A nanobody against a Pseudomonas HNH endonuclease family protein

The nanobody covered a surface of helices and an adjoining loop on its target, an HNH endonuclease family protein from an unclassified Pseudomonas. The helices offered side chains to pack against, and the loop offered exposed backbone for hydrogen bonds. All structures here were predicted, and every verdict on binding was computed from them rather than measured.

Target sequence: MEHIAPSTEPAARPHGYGTYDETFKGEYLNCLGNYLLLSKPHNCAVGNIPFSEKLATYKHTFQQREIATFVSAGGLWDRDAIQVRHDKIVAALMAEL

Starting nanobody: QVQLVESGGGLVQAGGSLRLSCAASGFTDTPINMAWYRQAPGKEREWVAAINLIYGLTRYADSVKGRFTISRDNAKNTVYLQMNSLKPEDTAVYYCNVNTLGRDGGLEQYWGQGTQVTVSA

Predicted structure:
């Protein structure tokens, strides 16, 4: 399980994620919309890098390739992108019940 | 090859309304979202509103929430910005922006040339 927006804000600027304010850190980093299942070797390769570089590695599974469709304006992985993906995952889970 | 053409700008008195249009053409990749940005003299370009073209989600900057509405024409790749209750602070060049997703998974951005909106006191 990996964070798409990393738990620690990358030092690079621009990094392509949202503003790491208290709301983003408290409500968005640790929700289903920001989690992605990666292989262990893939996890070791990506980590805390800018979103554009991380997105370039998301080529294999359907879930990986779908990430780009949730981005917000400007191609960012900010709280709006996370919210859209979160809501879609929750809706899919609720449909299974 | 992608072209974005903004229109609908002009001079309007405070409290008035304008409707901006952004017509997009020439896409070979999937458009993901379209957005409006603005830049006032001496200020940095700022985001105003956006619409996700796949899921329909709309978002607004706090400074325009409740006054501006972004929408699209499903029959065309055209996005509108309805601007009501205009204030002198809304004076700026308004730019249309689109993000597209290529077959290689890469994101590209395209910008229009902008349209001037001037709100007189």
């Amino acid at each position: 399980m990996e964070h798409i927006a990393p738990s620690t804000e990358p030092a690079a600027r621009p990094h392509g994620y949202g503003t790491y304010d208290e709301t983003f850190k408290g409500e968005y980093l640790n929700c289903l919309g920001n989690y992605l299942l990666l292989s262990k070797p893939h996890n070791c390769a990506v980590g805390n890098i800018p979103f554009s570089e991380k997105l370039a590695t998301y080529k294999h599974t359907f879930q990986q390739r779908e990430i780009a469709t949730f981005v917000s304006a400007g191609g960012l992985w900010d709280r709006d992108a996370i919210q859209v993906r979160h809501d879609k995952i929750v809706a899919a889970l609720m449909a299974e019940l | 090859q992608v072209q974005l053409v903004e229109s609908g700008g002009g001079l309007v008195q405070a409290g008035g309304s304008l409707r901006l249009s952004c017509a997009a053409s020439g896409f070979t990749d999937t458009p993901i979202n379209m957005a409006w940005y603005r830049q006032a003299p001496g200020k940095e370009r700022e985001w105003v509103a956006a619409i996700n073209l796949i899921y329909g989600l709309t978002r607004y900057a706090d400074s325009v929430k409740g006054r501006f509405t972004i929408s699209r024409d499903n029959a065309k790749n055209t996005v509108y910005l309805q601007m009501n209750s205009l204030k002198p602070e809304d004076t700026a060049v308004y730019y249309c922006n689109v993000n597209t997703l290529g077959r290689d998974g890469g994101l590209e951005q395209y910008w229009g040339q902008g349209t001037q909106v001037t709100v007189s006191a």

Numbering is sequential along each chain and follows no antibody scheme. In the starting model, CDR1 placed I32 against target T69, while binder N33 hydrogen-bonded to the backbone of target V71 and S72. From CDR2, N52, I54 and Y55 gathered around target T69, with binder L57 on target V84 and binder R59 in a salt bridge with target D80. From CDR3, N99 and Q109 met target G74, L101 met target A68, and L107 lay against target L55 and V71.

The first design changed N to Y at position 33, R to K at position 59 and L to F at position 107. In a word, the prediction was worse. The substitutions took away the amide that bonded to the target loop, shortened the partner of target D80 and enlarged the side chain on target L55 and V71. Crowding by the rings was plausible, but the nanobody could not be placed reliably enough to tell. The starting design remained the current lead.

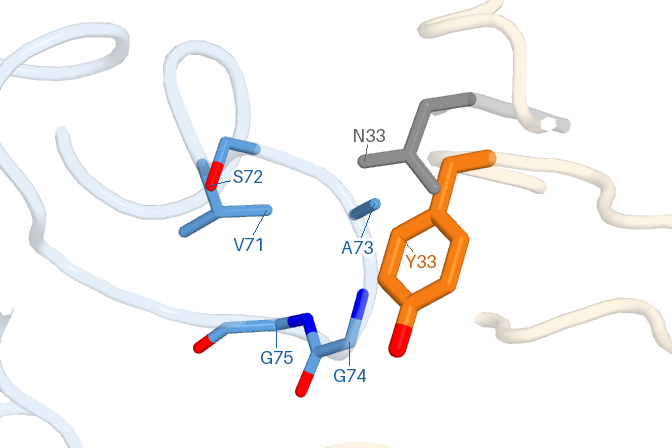
N to Y at position 33 beside target V71 to G75, with the old side chain gray, the new one orange and the target's residues blue. These views use one predicted model apiece and draw its polar contacts as dashes; some don't hold up in repeat predictions, and the text doesn't count them.

Changing I to N at position 32, I to S at position 54 and N to S at position 99 hurt predicted binding badly. Both isoleucines had rested on target T69, and the asparagine on target G74. No dependable complex emerged, though the polar replacements may have stripped T69 of its nonpolar cover.

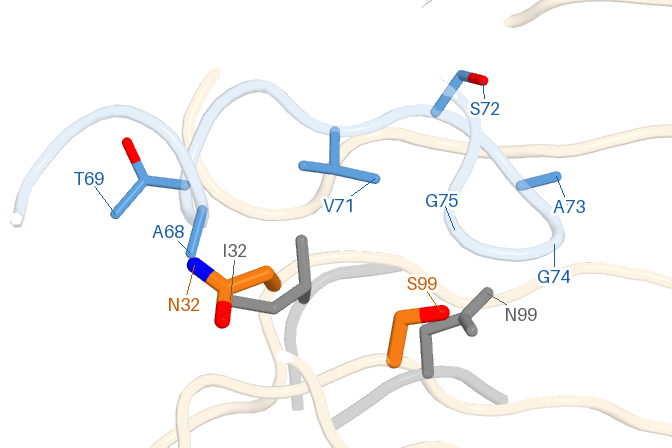
N to S at position 99 and I to N at position 32, with target T69 and G74.

Introduced alone into the current lead, I to Q at position 54 produced a loss in predicted binding. Where the glutamine would sit was uncertain. The result suggested that target T69 was better served by a compact hydrocarbon than by a flexible amide.

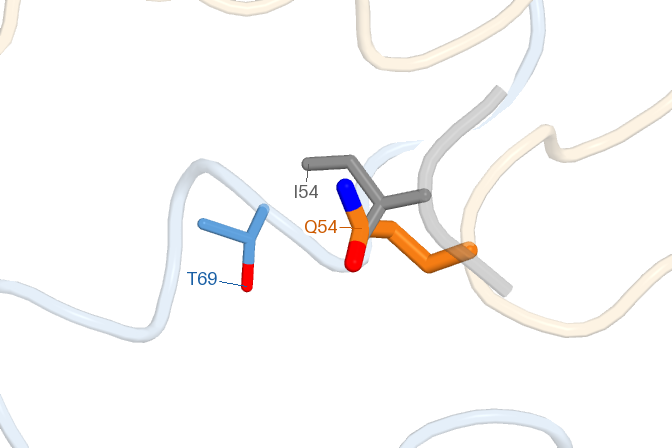
I to Q at position 54, next to target T69.

The next design combined N to D at position 99, D to N at position 104 and G to T at position 106. Its computed binding was better, and it became the current lead. Binder D99 stayed against target G74 and added a hydrogen bond to its backbone, where an NH group would suit a carboxylate. Binder N104 only grazed target K59, and binder T106 made no lasting contact. Elsewhere, binder N33 picked up target A73. The new bond was a plausible source of the gain, but the substitutions were not separated.

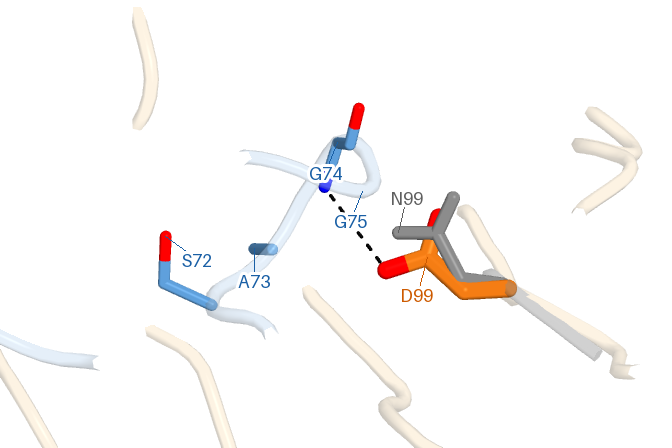
N to D at position 99, beside target S72 to G75.

Substituting Y to F at position 55, D to H at position 99 and L to N at position 107 sharply weakened predicted binding. Binder Y55 had hydrogen-bonded to target T69 while lying against target F70 and K88. This design removed its hydroxyl, the carboxylate at target G74 and the leucine on target L55, V71 and G75. With no trustworthy structure, the damage could not be apportioned.

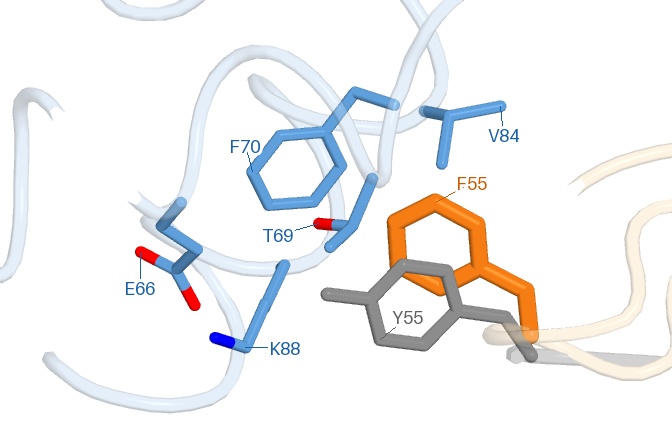
Y to F at position 55, overlaid on the earlier pose, with target T69, F70 and K88.

In the current lead, I to F at position 32, N to Y at position 33 and R to K at position 59 produced a large computed loss. The original residues had touched target T69, the V71 to A73 stretch and D80, respectively, and their replacements found no settled position. Adjacent aromatic rings may have been too bulky for CDR1 to approach the loop.

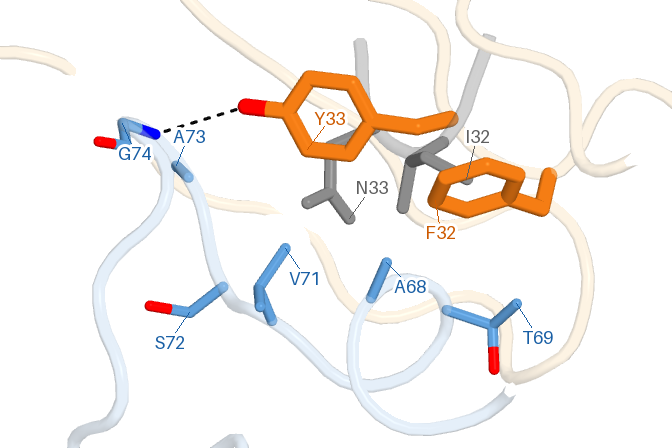
N to Y at position 33 and I to F at position 32, near target T69, V71 and S72.

For N to Y at position 33, Y to E at position 55 and G to F at position 105, the predicted verdict was far worse. The design gave up the amide bonded to the target loop, put a charge where a ring had met target F70, and added bulk where glycine had brushed target L55. Its own contacts were unresolved. Tyrosine at position 33 had again accompanied a loss, though never as the sole substitution.

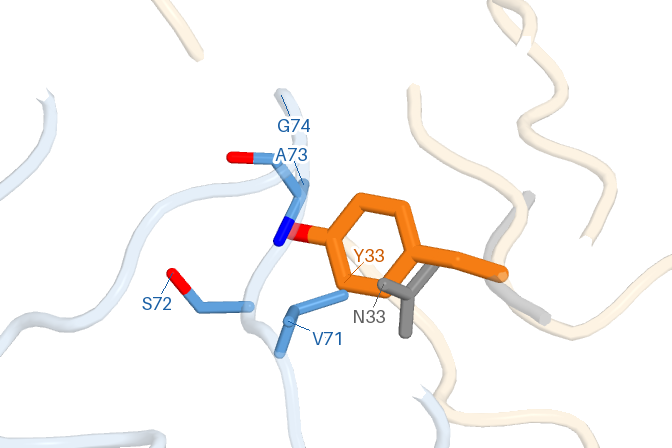
N to Y at position 33, overlaid on the earlier pose, with target V71 to G74.

The single change of D to G at position 99 hurt modelled binding. Glycine kept neither the hydrogen bond nor the packing at target G74. Contacts also lapsed between binder N33 and target A73, binder I54 and target T69, and binder L107 and target G75. The aspartate therefore seemed to help seat the nanobody well beyond its own contact.

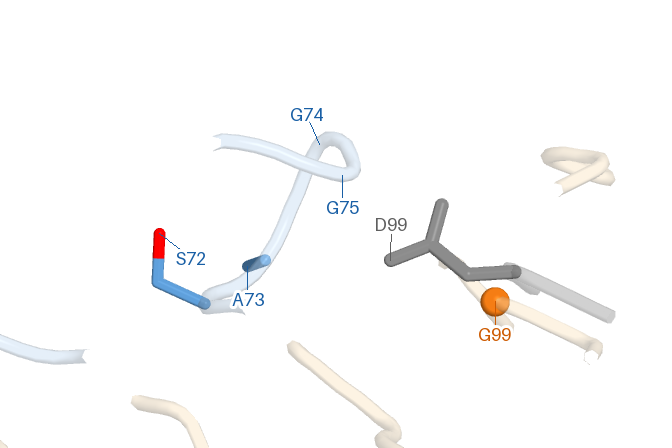
D to G at position 99, beside target S72 to G75.

On its own, L to N at position 107 brought a steep fall in predicted binding. Leucine had covered the nonpolar patch of target L55, V71 and G75, and the variant had no convincing placement. Since asparagine is similar in size but polar, the patch probably needed hydrophobic character as well as filling.

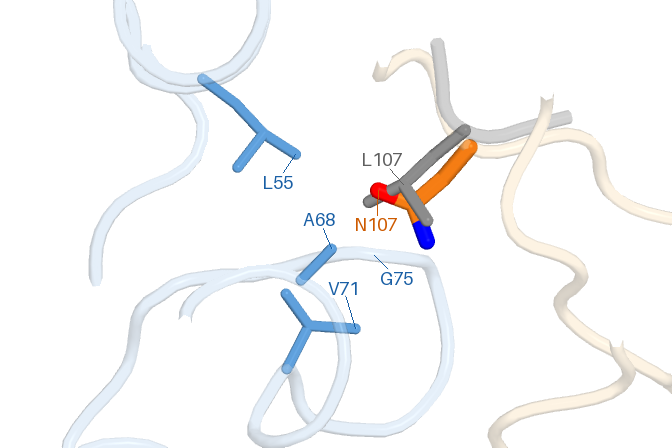
L to N at position 107, among target L55, A68, V71 and G75.

Summed up in a word, L to M at position 57 was predicted to be neutral. Methionine lay against target V84 as leucine had, apparently supplying an equivalent nonpolar contact. The current lead kept its leucine.

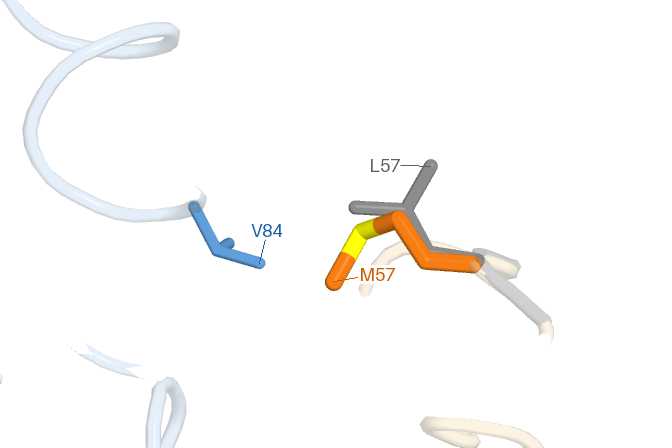
L to M at position 57, next to target V84.

Changing I to L at position 32, R to H at position 59 and Q to T at position 109 greatly reduced expected binding. The isoleucine had met target T69, the arginine target D80, and the glutamine had bonded to the backbone of target G74. Histidine and threonine may have been too short to reach those partners, but the model was too uncertain to show it.

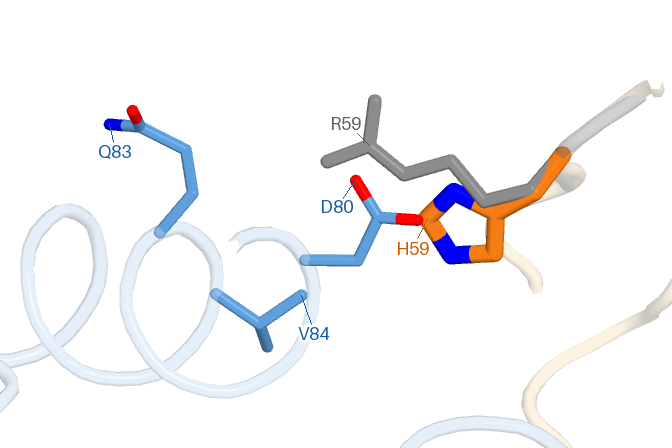
R to H at position 59, overlaid on the earlier pose, with target D80, Q83 and V84.

Together, Y to V at position 55, R to T at position 59 and L to I at position 101 produced a heavy loss in computed binding. No clear arrangement on the target remained. Valine was unlikely to span target T69, F70 and K88 as tyrosine had, although the altered side chains facing target D80 and A68 could also have contributed.

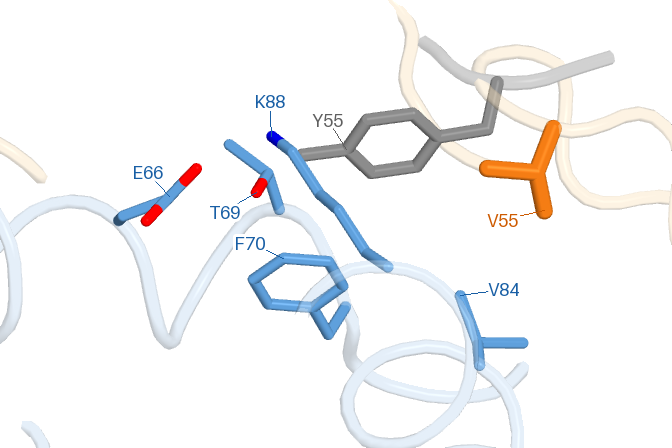
Y to V at position 55, with target T69, F70, V84 and K88.

With N to F at position 33, R to T at position 59 and L to F at position 107, the prediction came out far worse. Phenylalanine has no side-chain group to replace asparagine's bonds to target V71 and S72, and threonine has less reach toward target D80. The binding geometry was undetermined, leaving open whether a ring alone could fit against target L55 and V71.

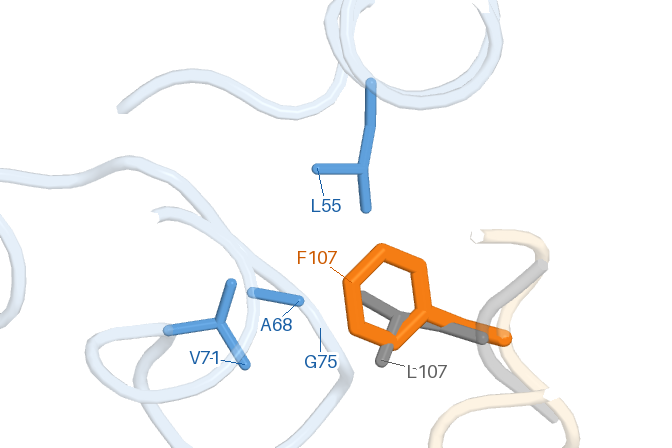
L to F at position 107, overlaid on the earlier pose, with target L55, V71 and G75.

The combination of Y to G at position 55, L to E at position 57 and L to I at position 101 severely hurt predicted binding. It deleted the ring on target F70, set a charge in place of the leucine on target V84 and reshaped the residue on target A68. Loss of CDR2's nonpolar face was a reasonable explanation, though no reliable complex supported it.

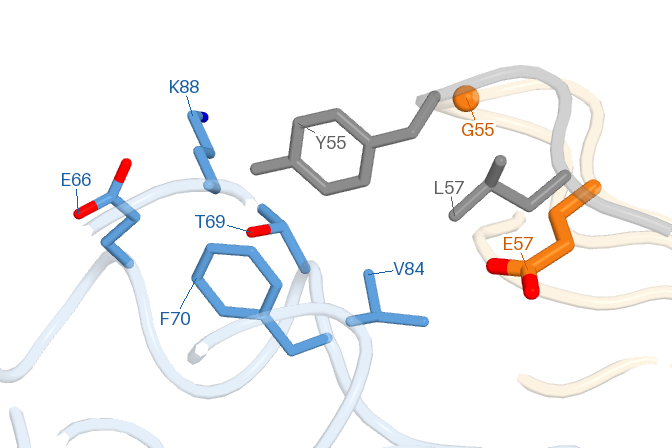
Y to G at position 55 and L to E at position 57, with target T69, F70, V84 and K88.

Introduced into the current lead, G to P at position 105 produced a gain in predicted binding. Where glycine had only skimmed target L55, the proline ring packed against target L55, A56 and K59. Binder D99 also gained a hydrogen bond to the backbone of target G75. Proline adds nonpolar surface and restricts its own backbone, so it may have both filled space and steadied CDR3. This design became the current lead.

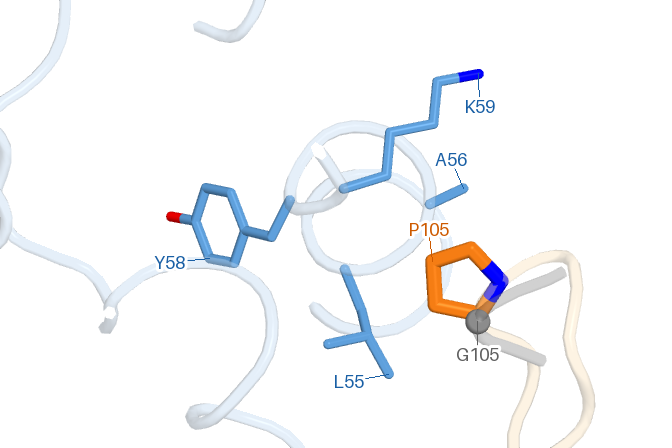
G to P at position 105, with target L55, A56, Y58 and K59.

The next design made L to V at position 57, T to V at position 100 and L to I at position 107. The computed verdict was better, and all three were carried forward. Binder V57 still met target V84, binder I107 still covered target L55, V71 and G75, and position 100 remained without a consistent target contact. Binder Q109 recovered a hydrogen bond to the backbone of target G74, while binder D99 lost its bond to target G75. These small shifts did not clearly explain the gain.

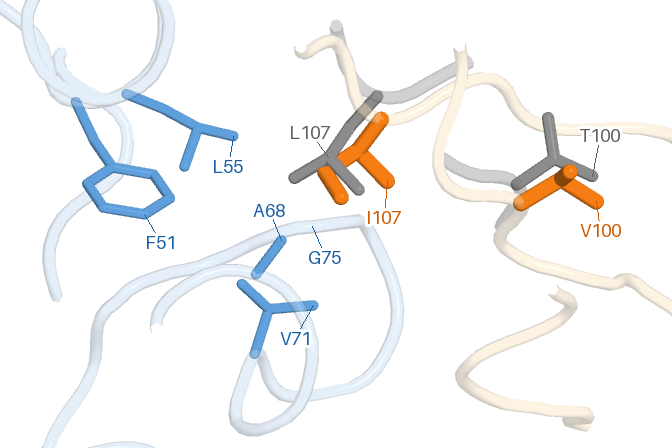
L to I at position 107 and T to V at position 100, with target L55, V71 and G75.

Changing I to Y at position 32, N to M at position 52 and R to K at position 59 cut modelled binding drastically. Binder I32 had packed against target T69, binder N52 had bonded to that residue's backbone, and binder R59 had formed a salt bridge with target D80. The new contacts could not be established. Lysine preserved the charge, but methionine could not stand in for the amide, and tyrosine may have crowded the site.

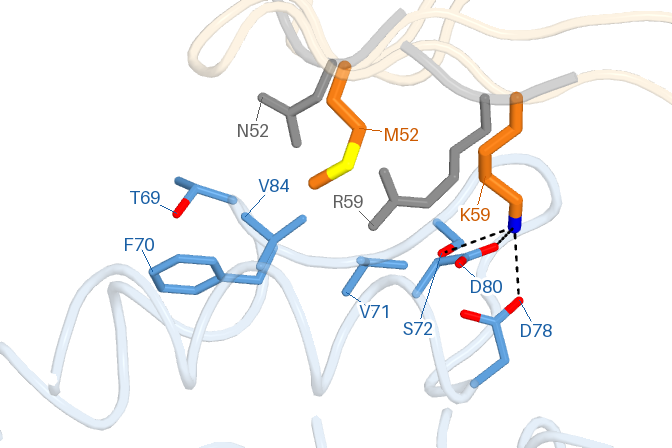
R to K at position 59 and N to M at position 52, with target T69 and D80.

Placed in the current lead, N to F at position 52, Y to R at position 55 and D to F at position 99 led to a large predicted loss. All three original residues had made hydrogen bonds, the first two to target T69 and the third to target G74. The variant lacked a credible fit, perhaps because nonpolar rings now faced backbone groups that needed polar partners.

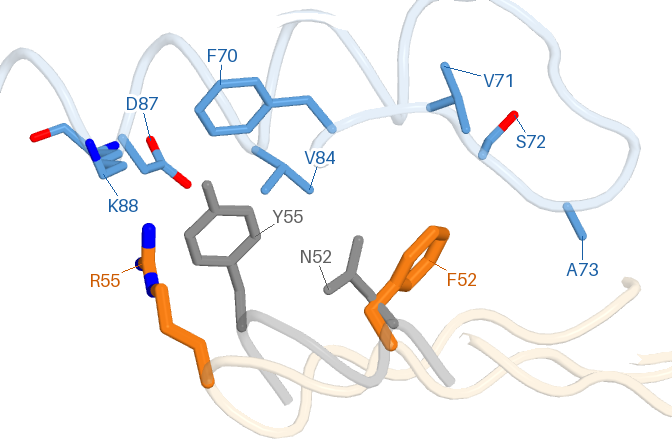
Y to R at position 55 and N to F at position 52, overlaid on the earlier pose, with target F70, V84 and K88.

For T to I at position 30, the prediction was essentially neutral. Neither side chain at this CDR1 position kept contact with the target, which probably explained the indifference. The substitution was not retained.

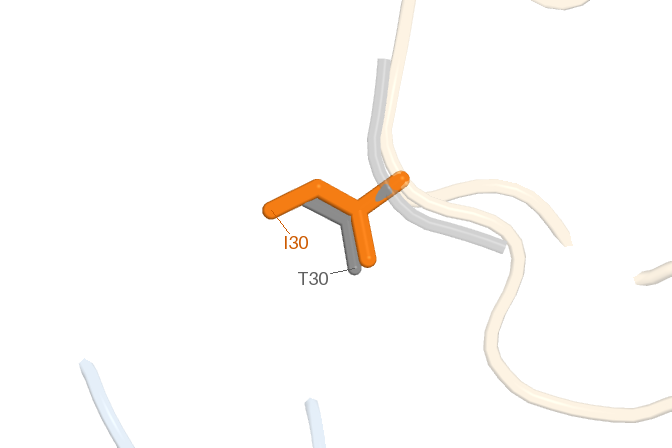
T to I at position 30, with no target residue near enough to be drawn.

The best design overall carried L to V at position 57, N to D at position 99, T to V at position 100, D to N at position 104, G to P at position 105, G to T at position 106 and L to I at position 107. It was predicted to bind far better than the starting nanobody, with moderate confidence in the modelled interface.

Final sequence: QVQLVESGGGLVQAGGSLRLSCAASGFTDTPINMAWYRQAPGKEREWVAAINLIYGVTRYADSVKGRFTISRDNAKNTVYLQMNSLKPEDTAVYYCNVDVLGRNPTIEQYWGQGTQVTVSA

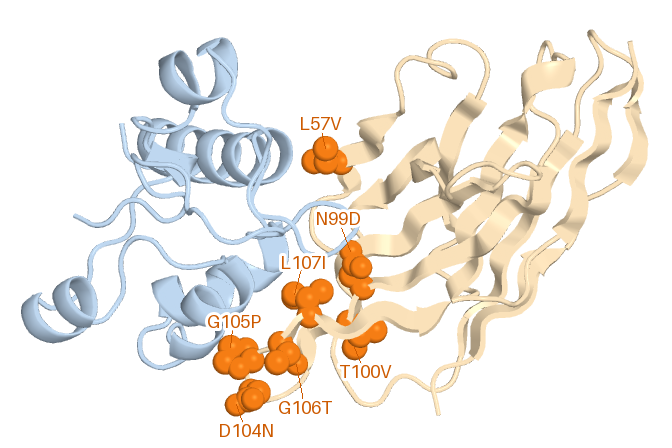
The whole final complex, with the target pale blue, the binder pale orange and the side chains that differ from the start as orange spheres.

The predictions favored a binder that met the target's exposed backbone with polar groups and its nonpolar patches with compact hydrophobic side chains. Single substitutions gave the firmest evidence, supporting aspartate over glycine at position 99 against target G74, proline at position 105 against target L55, A56 and K59, isoleucine at position 54 against target T69, and an aliphatic residue at position 107 against target L55 and V71. Position 57 accommodated leucine, methionine or valine against target V84.

The predictions also favored keeping binder N33, N52 and Q109 for hydrogen bonds to the target backbone, binder Y55 for its ring and hydroxyl, binder R59 opposite target D80, and binder I32 and L101 for packing. Those residues were only ever changed in groups, so their individual importance remained an inference. The choices to avoid, on these predictions, were polar side chains at positions 54 and 107, removal of the side chain at position 99 and, less certainly, aromatic rings at positions 33 and 52 or any replacement of the tyrosine at position 55.